Reshaping a Minibinder Interface on Ribosomal Protein bS16

The binder covered a face of small ribosomal subunit protein bS16 where aromatic side chains lay exposed on strands and loops, bordered by several arginines. The 76-residue minibinder met this surface with its second and third helices and the loop between them. All structures and outcomes described here were computed, not measured.

Target sequence: MVVIRLARFGRKKRPFYRIVVTDSRKRRDSGWIESIGYYNPLTDPVTVKIDEERLNYWLGVGAKMSERVKKLSGK

Starting binder: SKEERLRDLKKLLKEMEKEAAKAKSEKEMEEIYANFAIKFIDQNEKEELSELEKAVDVFEAKLDIYIAEFRKKQAQ

This is the structural model for those sequences.
Amino acid sequence: MVVIRLARFGRKKRPFYRIVVTDSRKRRDSGWIESIGYYNPLTDPVTVKIDEERLNYWLGVGAKMSERVKKLSGK
Amino acid sequence: SKEERLRDLKKLLKEMEKEAAKAKSEKEMEEIYANFAIKFIDQNEKEELSELEKAVDVFEAKLDIYIAEFRKKQAQ
């Protein structure tokens, strides 16, 4: 199953995230299929960047968004 | 490759050091760190996730040093 989710980086107090397309059945360390954006709460204002063309492509082929990605994308 | 990843890491760490020296707040230093860590990940996205996580930890360890030095200057 293809899932669009956040990949967390940094320590607990300074997290930032990549928005990634993954296969939920693969091992975590195998990486992601595609990175389509990022969520950086360390900036002021907070930065959210999403490649809408890539997002719409993956949604169109049946990918599911995590709840956090749904909130960030407004979909 | 591993050699290319290490070269990228060293280059970006040097660049981050230069920008952090110009920073005027801890918040700005954190933004600089995040931007360079993201740049490294973008340049090395085919690497295993655990290797990317280790590299980000190096960027953050350098940030901690820069913040500690900044705080020492502010307390003088």

Each variant was built on the best design so far, called the baseline, and compared with it. The first replacement was E30→I in helix 2, where the glutamate had formed a salt bridge with target R14. Predicted affinity rose sharply, and the variant became the baseline. The isoleucine still lay against R14 and also reached target L42, although binder K27 and Y33 lost their contacts with L42. Nonpolar packing between a leucine and an arginine's hydrocarbon stem was probably worth more here than the charge pair.

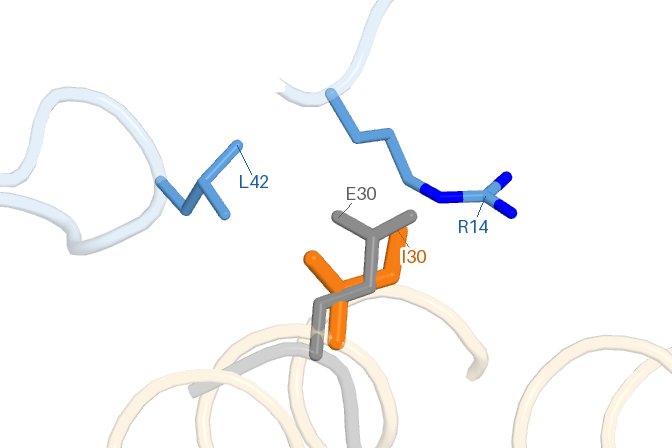
E30→I beside target R14 and L42, with the old side chain gray, the new one orange and target residues blue. Each close-up shows one of several predicted models, with close polar atoms joined by dashes; the discussion ignores those that don't recur across predictions.

In helix 3, E60→L replaced a glutamate that paired with target R14 and hydrogen-bonded to the backbone of target R11. The predicted loss was large, and no reliable binding arrangement emerged. Leucine could supply neither the charge nor the hydrogen bond, which suggested that this target loop needed a polar partner.

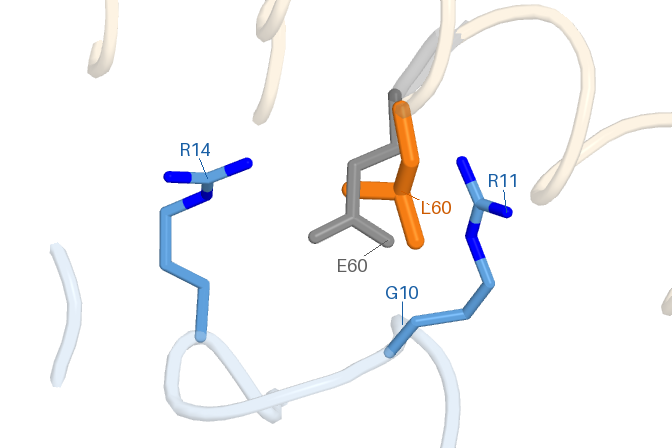
E60→L laid onto the earlier design's pose, with target G10, R11 and R14.

E48→P changed a binder loop residue that had rested against target D29, acid beside acid. The modelled interface improved, and the replacement was kept. Proline only grazed D29, and binder L52 eased away from target W32. Relief of charge repulsion was a likely cause of the gain, perhaps helped by a stiffer loop.

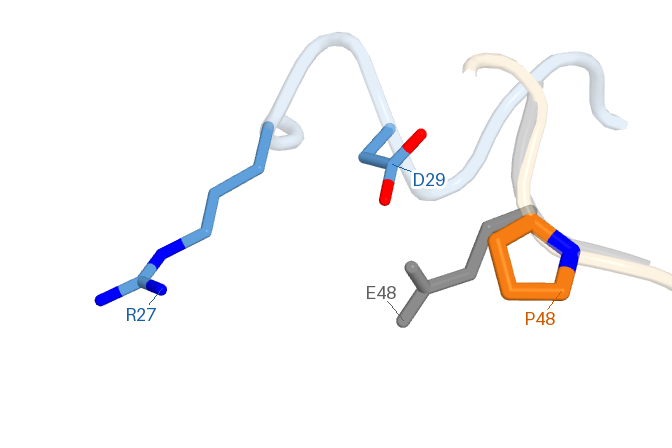
E48→P with target R27 and D29.

V56→L enlarged a helix 3 side chain seated against target F9 and F16. Predicted affinity fell steeply. The binder could not be placed with confidence, so no contacts explained the result, but the space beside these rings may have suited only a compact residue.

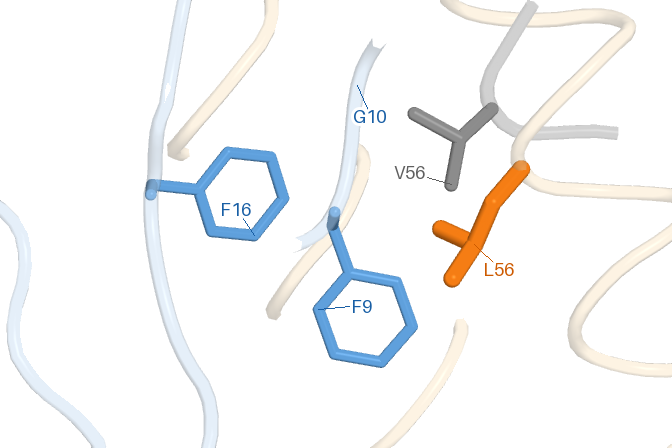
V56→L with target F9, G10 and F16.

E60→M put a flexible side chain in place of the glutamate that engaged target R11 and R14. The predicted effect was strongly negative, with no dependable model of the complex. Like leucine, methionine lacked the carboxylate, and flexibility apparently could not compensate.

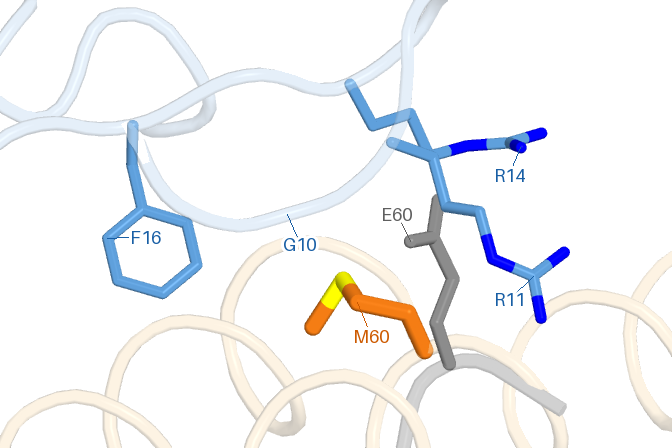
E60→M with target G10, R11, R14 and F16.

A37→D altered a helix 2 alanine that lay against target F16. Predicted affinity was much lower, and the binder's placement became uncertain. Pressing a charged group against a phenyl ring would strip it of water without offering a partner, a plausible reason for the loss.

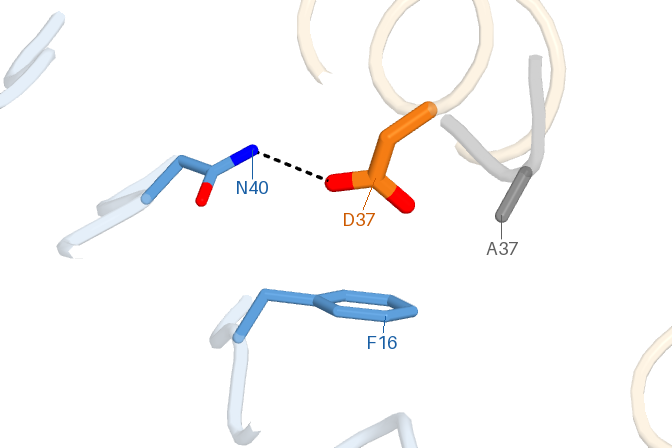
A37→D with target F16 and N40.

At the start of helix 3, L49→R replaced a leucine that touched target F9, R28 and D29 and shared a backbone-to-backbone hydrogen bond with D29. The modelled interface deteriorated. The arginine bonded to the backbone of target R8, but it gave up F9 and the backbone pairing with D29 and came close to target R5 and R28. Repulsion and lost packing probably both contributed.

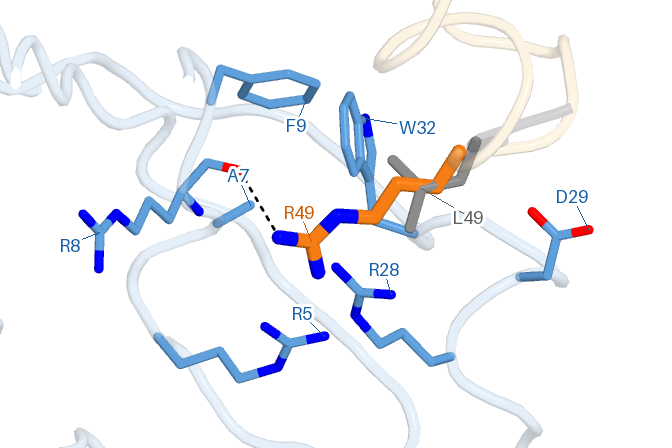
L49→R with target R5, A7, R8, F9, R28, D29 and W32.

I38→M exchanged a branched helix 2 residue, in contact with target F16 and N40, for an unbranched one. The result was a predicted gain, and M38 joined the baseline. Methionine kept both contacts and added target Y38, while binder A34 drew back from target L42. Its longer reach seemed to fit the strand surface better.

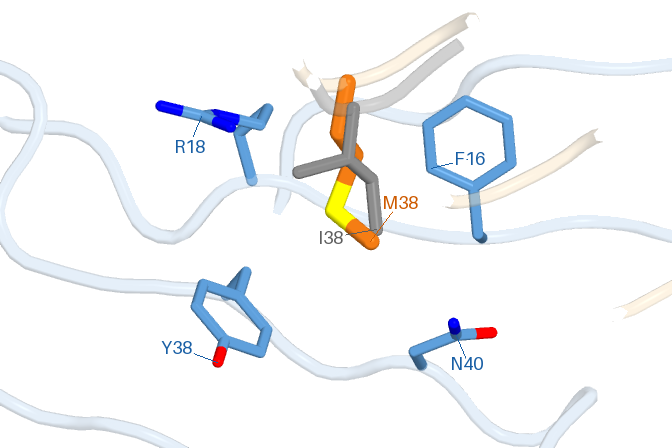
I38→M with target F16, R18, Y38 and N40.

L52→K replaced a helix 3 leucine that by then only brushed target F9 and W32. Predicted affinity was essentially unchanged, and the baseline stood. Lysine made equally light contact, and binder E45 gained a hydrogen bond to W32. The position was probably exposed enough to tolerate a charge.

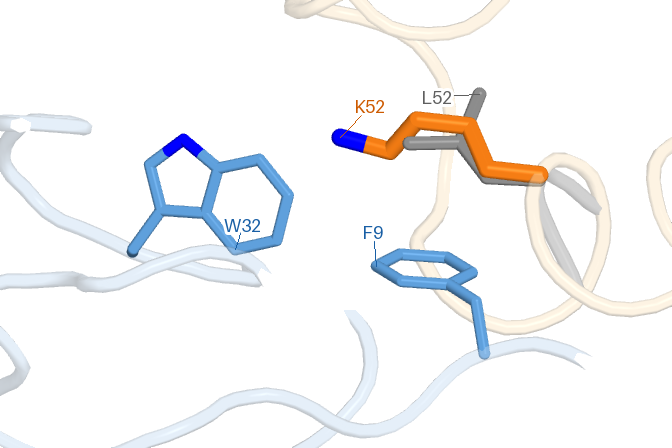
L52→K with target F9 and W32.

E60→D shortened the acid that held target R14 and the backbone of target R11. The predicted effect was neutral, so glutamate stayed. Aspartate preserved the hydrogen bond and formed salt bridges with both arginines. Set beside the leucine and methionine variants, this implied that the carboxylate mattered more than side-chain length.

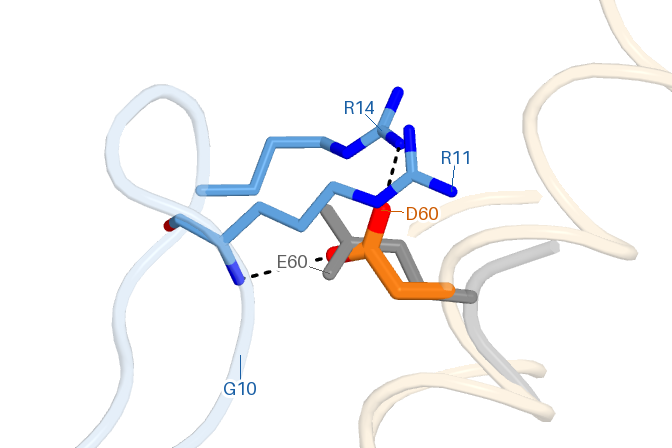
E60→D with target G10, R11 and R14.

M38→Q + P48→N + L49→Y spanned both helices and the loop. The methionine had covered target F16, Y38 and N40, the proline had skimmed target D29, and the leucine had met target F9, R28 and D29. A large predicted loss followed. Q38 hydrogen-bonded to target R18 and the Y17 backbone, N48 found no lasting partner, and Y49 lay against target A7, F9, R28 and W32. The hydrogen bonds from binder positions 49 and 50 to D29 disappeared. That may have been the main cost, though no single replacement could be blamed.

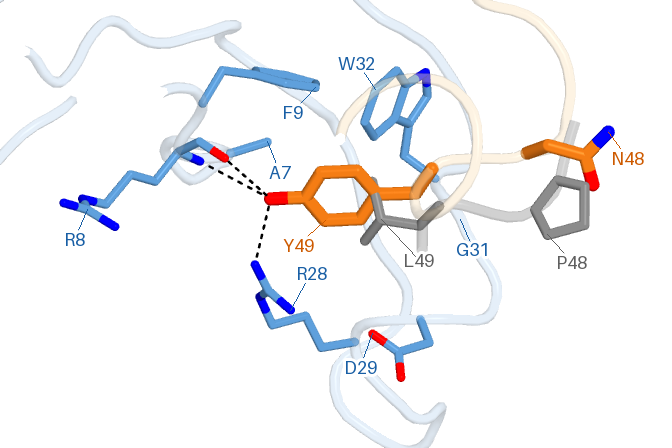
L49→Y + P48→N with target A7, R8, F9, R28, D29, G31 and W32.

Farther along helix 3, D64→W replaced an aspartate salt-bridged to target R11 and R14. The modelled interface deteriorated severely. Tryptophan rested on R14, but the aspartate's charge pairs were gone, and binder E60 and L63 lost hold of that arginine. A bulky ring appeared to be a poor substitute for an acid beside this basic loop.

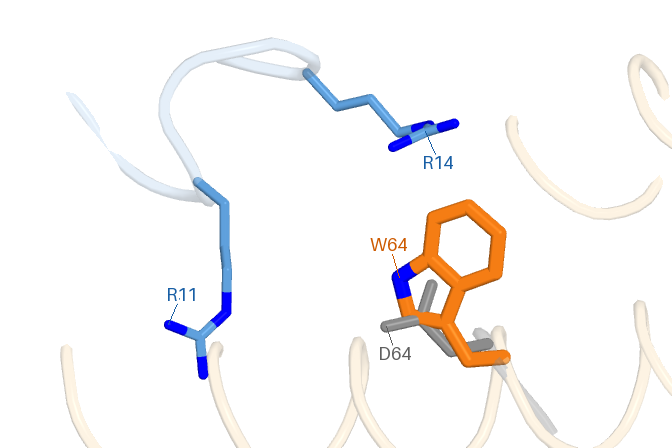
D64→W with target R11 and R14.

V56→L was tried again, now on the baseline carrying M38, where the valine still touched target F9 and F16. Predicted affinity was far lower. This time the model showed leucine contacting F9 alone, while binder E53 lost F9 and binder I30 and E60 no longer packed against target R14. The extra bulk seemed to unsettle the fit well beyond its own site.

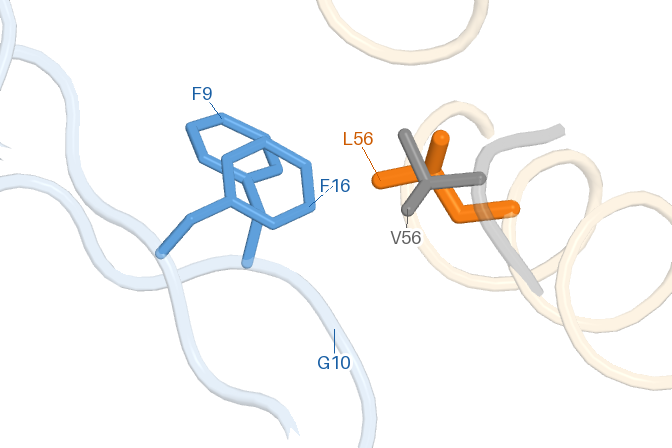
V56→L with target F9, G10 and F16.

A34→V + L49→M + L52→K combined a helix 2 replacement with two in helix 3. The alanine had only approached target N40 and L42, binder L49 had sat against target F9, R28 and D29, and binder L52 had grazed target F9 and W32. Predicted affinity rose, and all three were carried forward. V34 reached target F16, and K52 settled against F9 and W32. M49 kept F9 and the backbone bonds to D29 while trading R28 for target G31 and W32. Fuller coverage of the aromatic patch was the likely benefit. L52→K alone had been neutral, but the shares within the combination could not be separated.

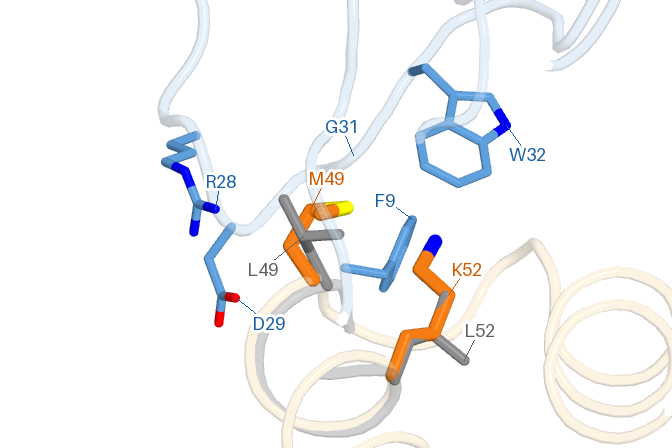
L49→M + L52→K with target F9, R28, D29, G31 and W32.

V56→F + L63→M + D64→Y ran along helix 3, replacing the valine on target F9 and F16, the leucine on target R14, and the aspartate paired with target R11 and R14. The predicted effect was strongly negative. F56 touched both rings and target G10, M63 made no stable contact, and Y64 offered R14 packing and a hydrogen bond in place of the salt bridges. Helix 2 lost contacts as well. Crowding at 56 and lost charge at 64 both fitted the earlier single replacements, although this variant isolated neither.

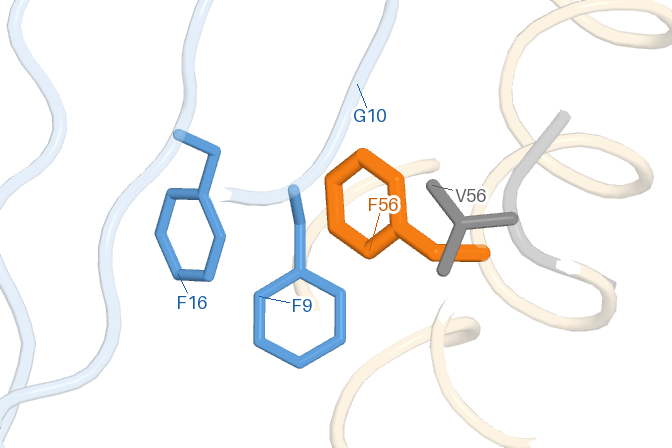
V56→F with target F9, G10 and F16.

A61→R lengthened a helix 3 residue that scarcely reached target R11. Predicted affinity held about level, and alanine was retained. The new arginine lay against R11, where added packing may have been offset by the closeness of like charges.

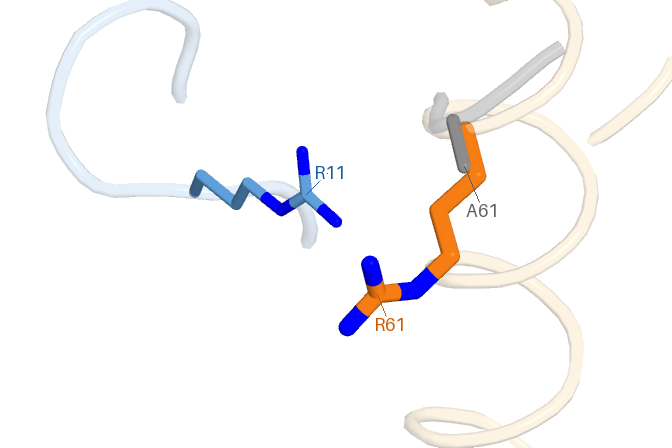
A61→R with target R11.

E53→G + A61→E + L63→A also fell within helix 3. The glutamate had touched target F9 and paired with target R28, the alanine had sat at the edge of target R11, and the leucine had leaned on target R14. Predicted affinity fell. G53 and E61 made only marginal contact, and A63 made none that persisted. The missing salt bridge, reduced packing and glycine's tendency to weaken helices could each have contributed.

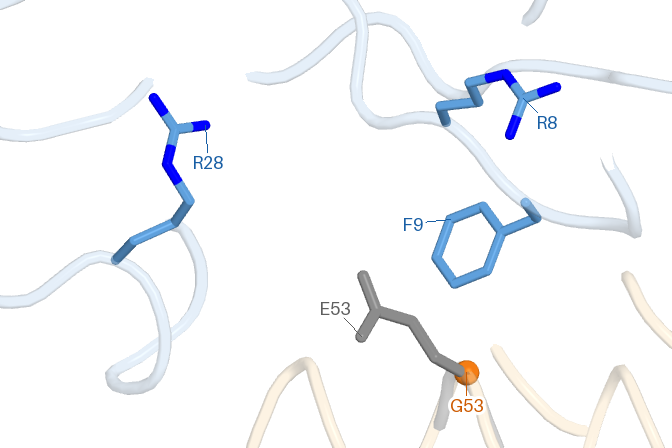
E53→G with target R8, F9 and R28.

The best design overall carried E30→I + A34→V + I38→M + E48→P + L49→M + L52→K. Its predicted affinity was far higher than that of the starting binder, and its interface was modelled with confidence.

Final binder: SKEERLRDLKKLLKEMEKEAAKAKSEKEMIEIYVNFAMKFIDQNEKEPMSEKEKAVDVFEAKLDIYIAEFRKKQAQ

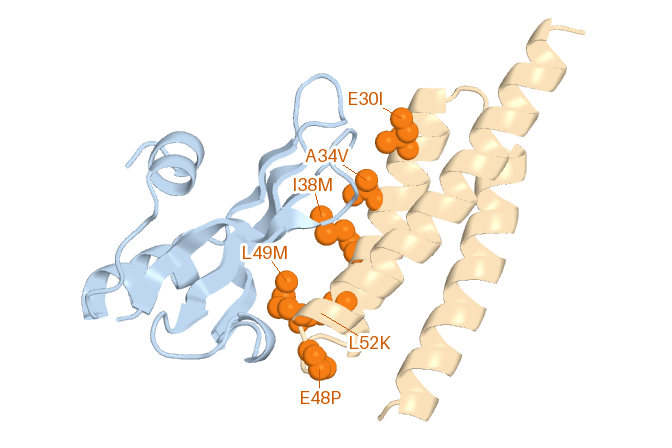
The final complex, with the target pale blue, the binder pale orange and side chains that differ from the start shown as orange spheres.

Taken together, the predictions favored a closely fitted, largely nonpolar cover over target F9, F16 and W32. Compact side chains suited binder positions 37 and 56, with V34, M38, I41 and M49 packing around them. At the target's R11 and R14 loop, they favored acids at binder positions 60 and 64, with either glutamate or aspartate serving at 60, and a hydrophobic residue at 30 spanning target R14 and L42. Near target D29, the better models preserved the hydrogen bonds from binder positions 49 and 50 and kept binder E53 paired with target R28. Binder positions 52 and 61 tolerated a positive charge. The changes to avoid, according to the predictions, were extra bulk at 56, an acid at 37 or 48, arginine at 49, and removal of the negative charge at 60 or 64.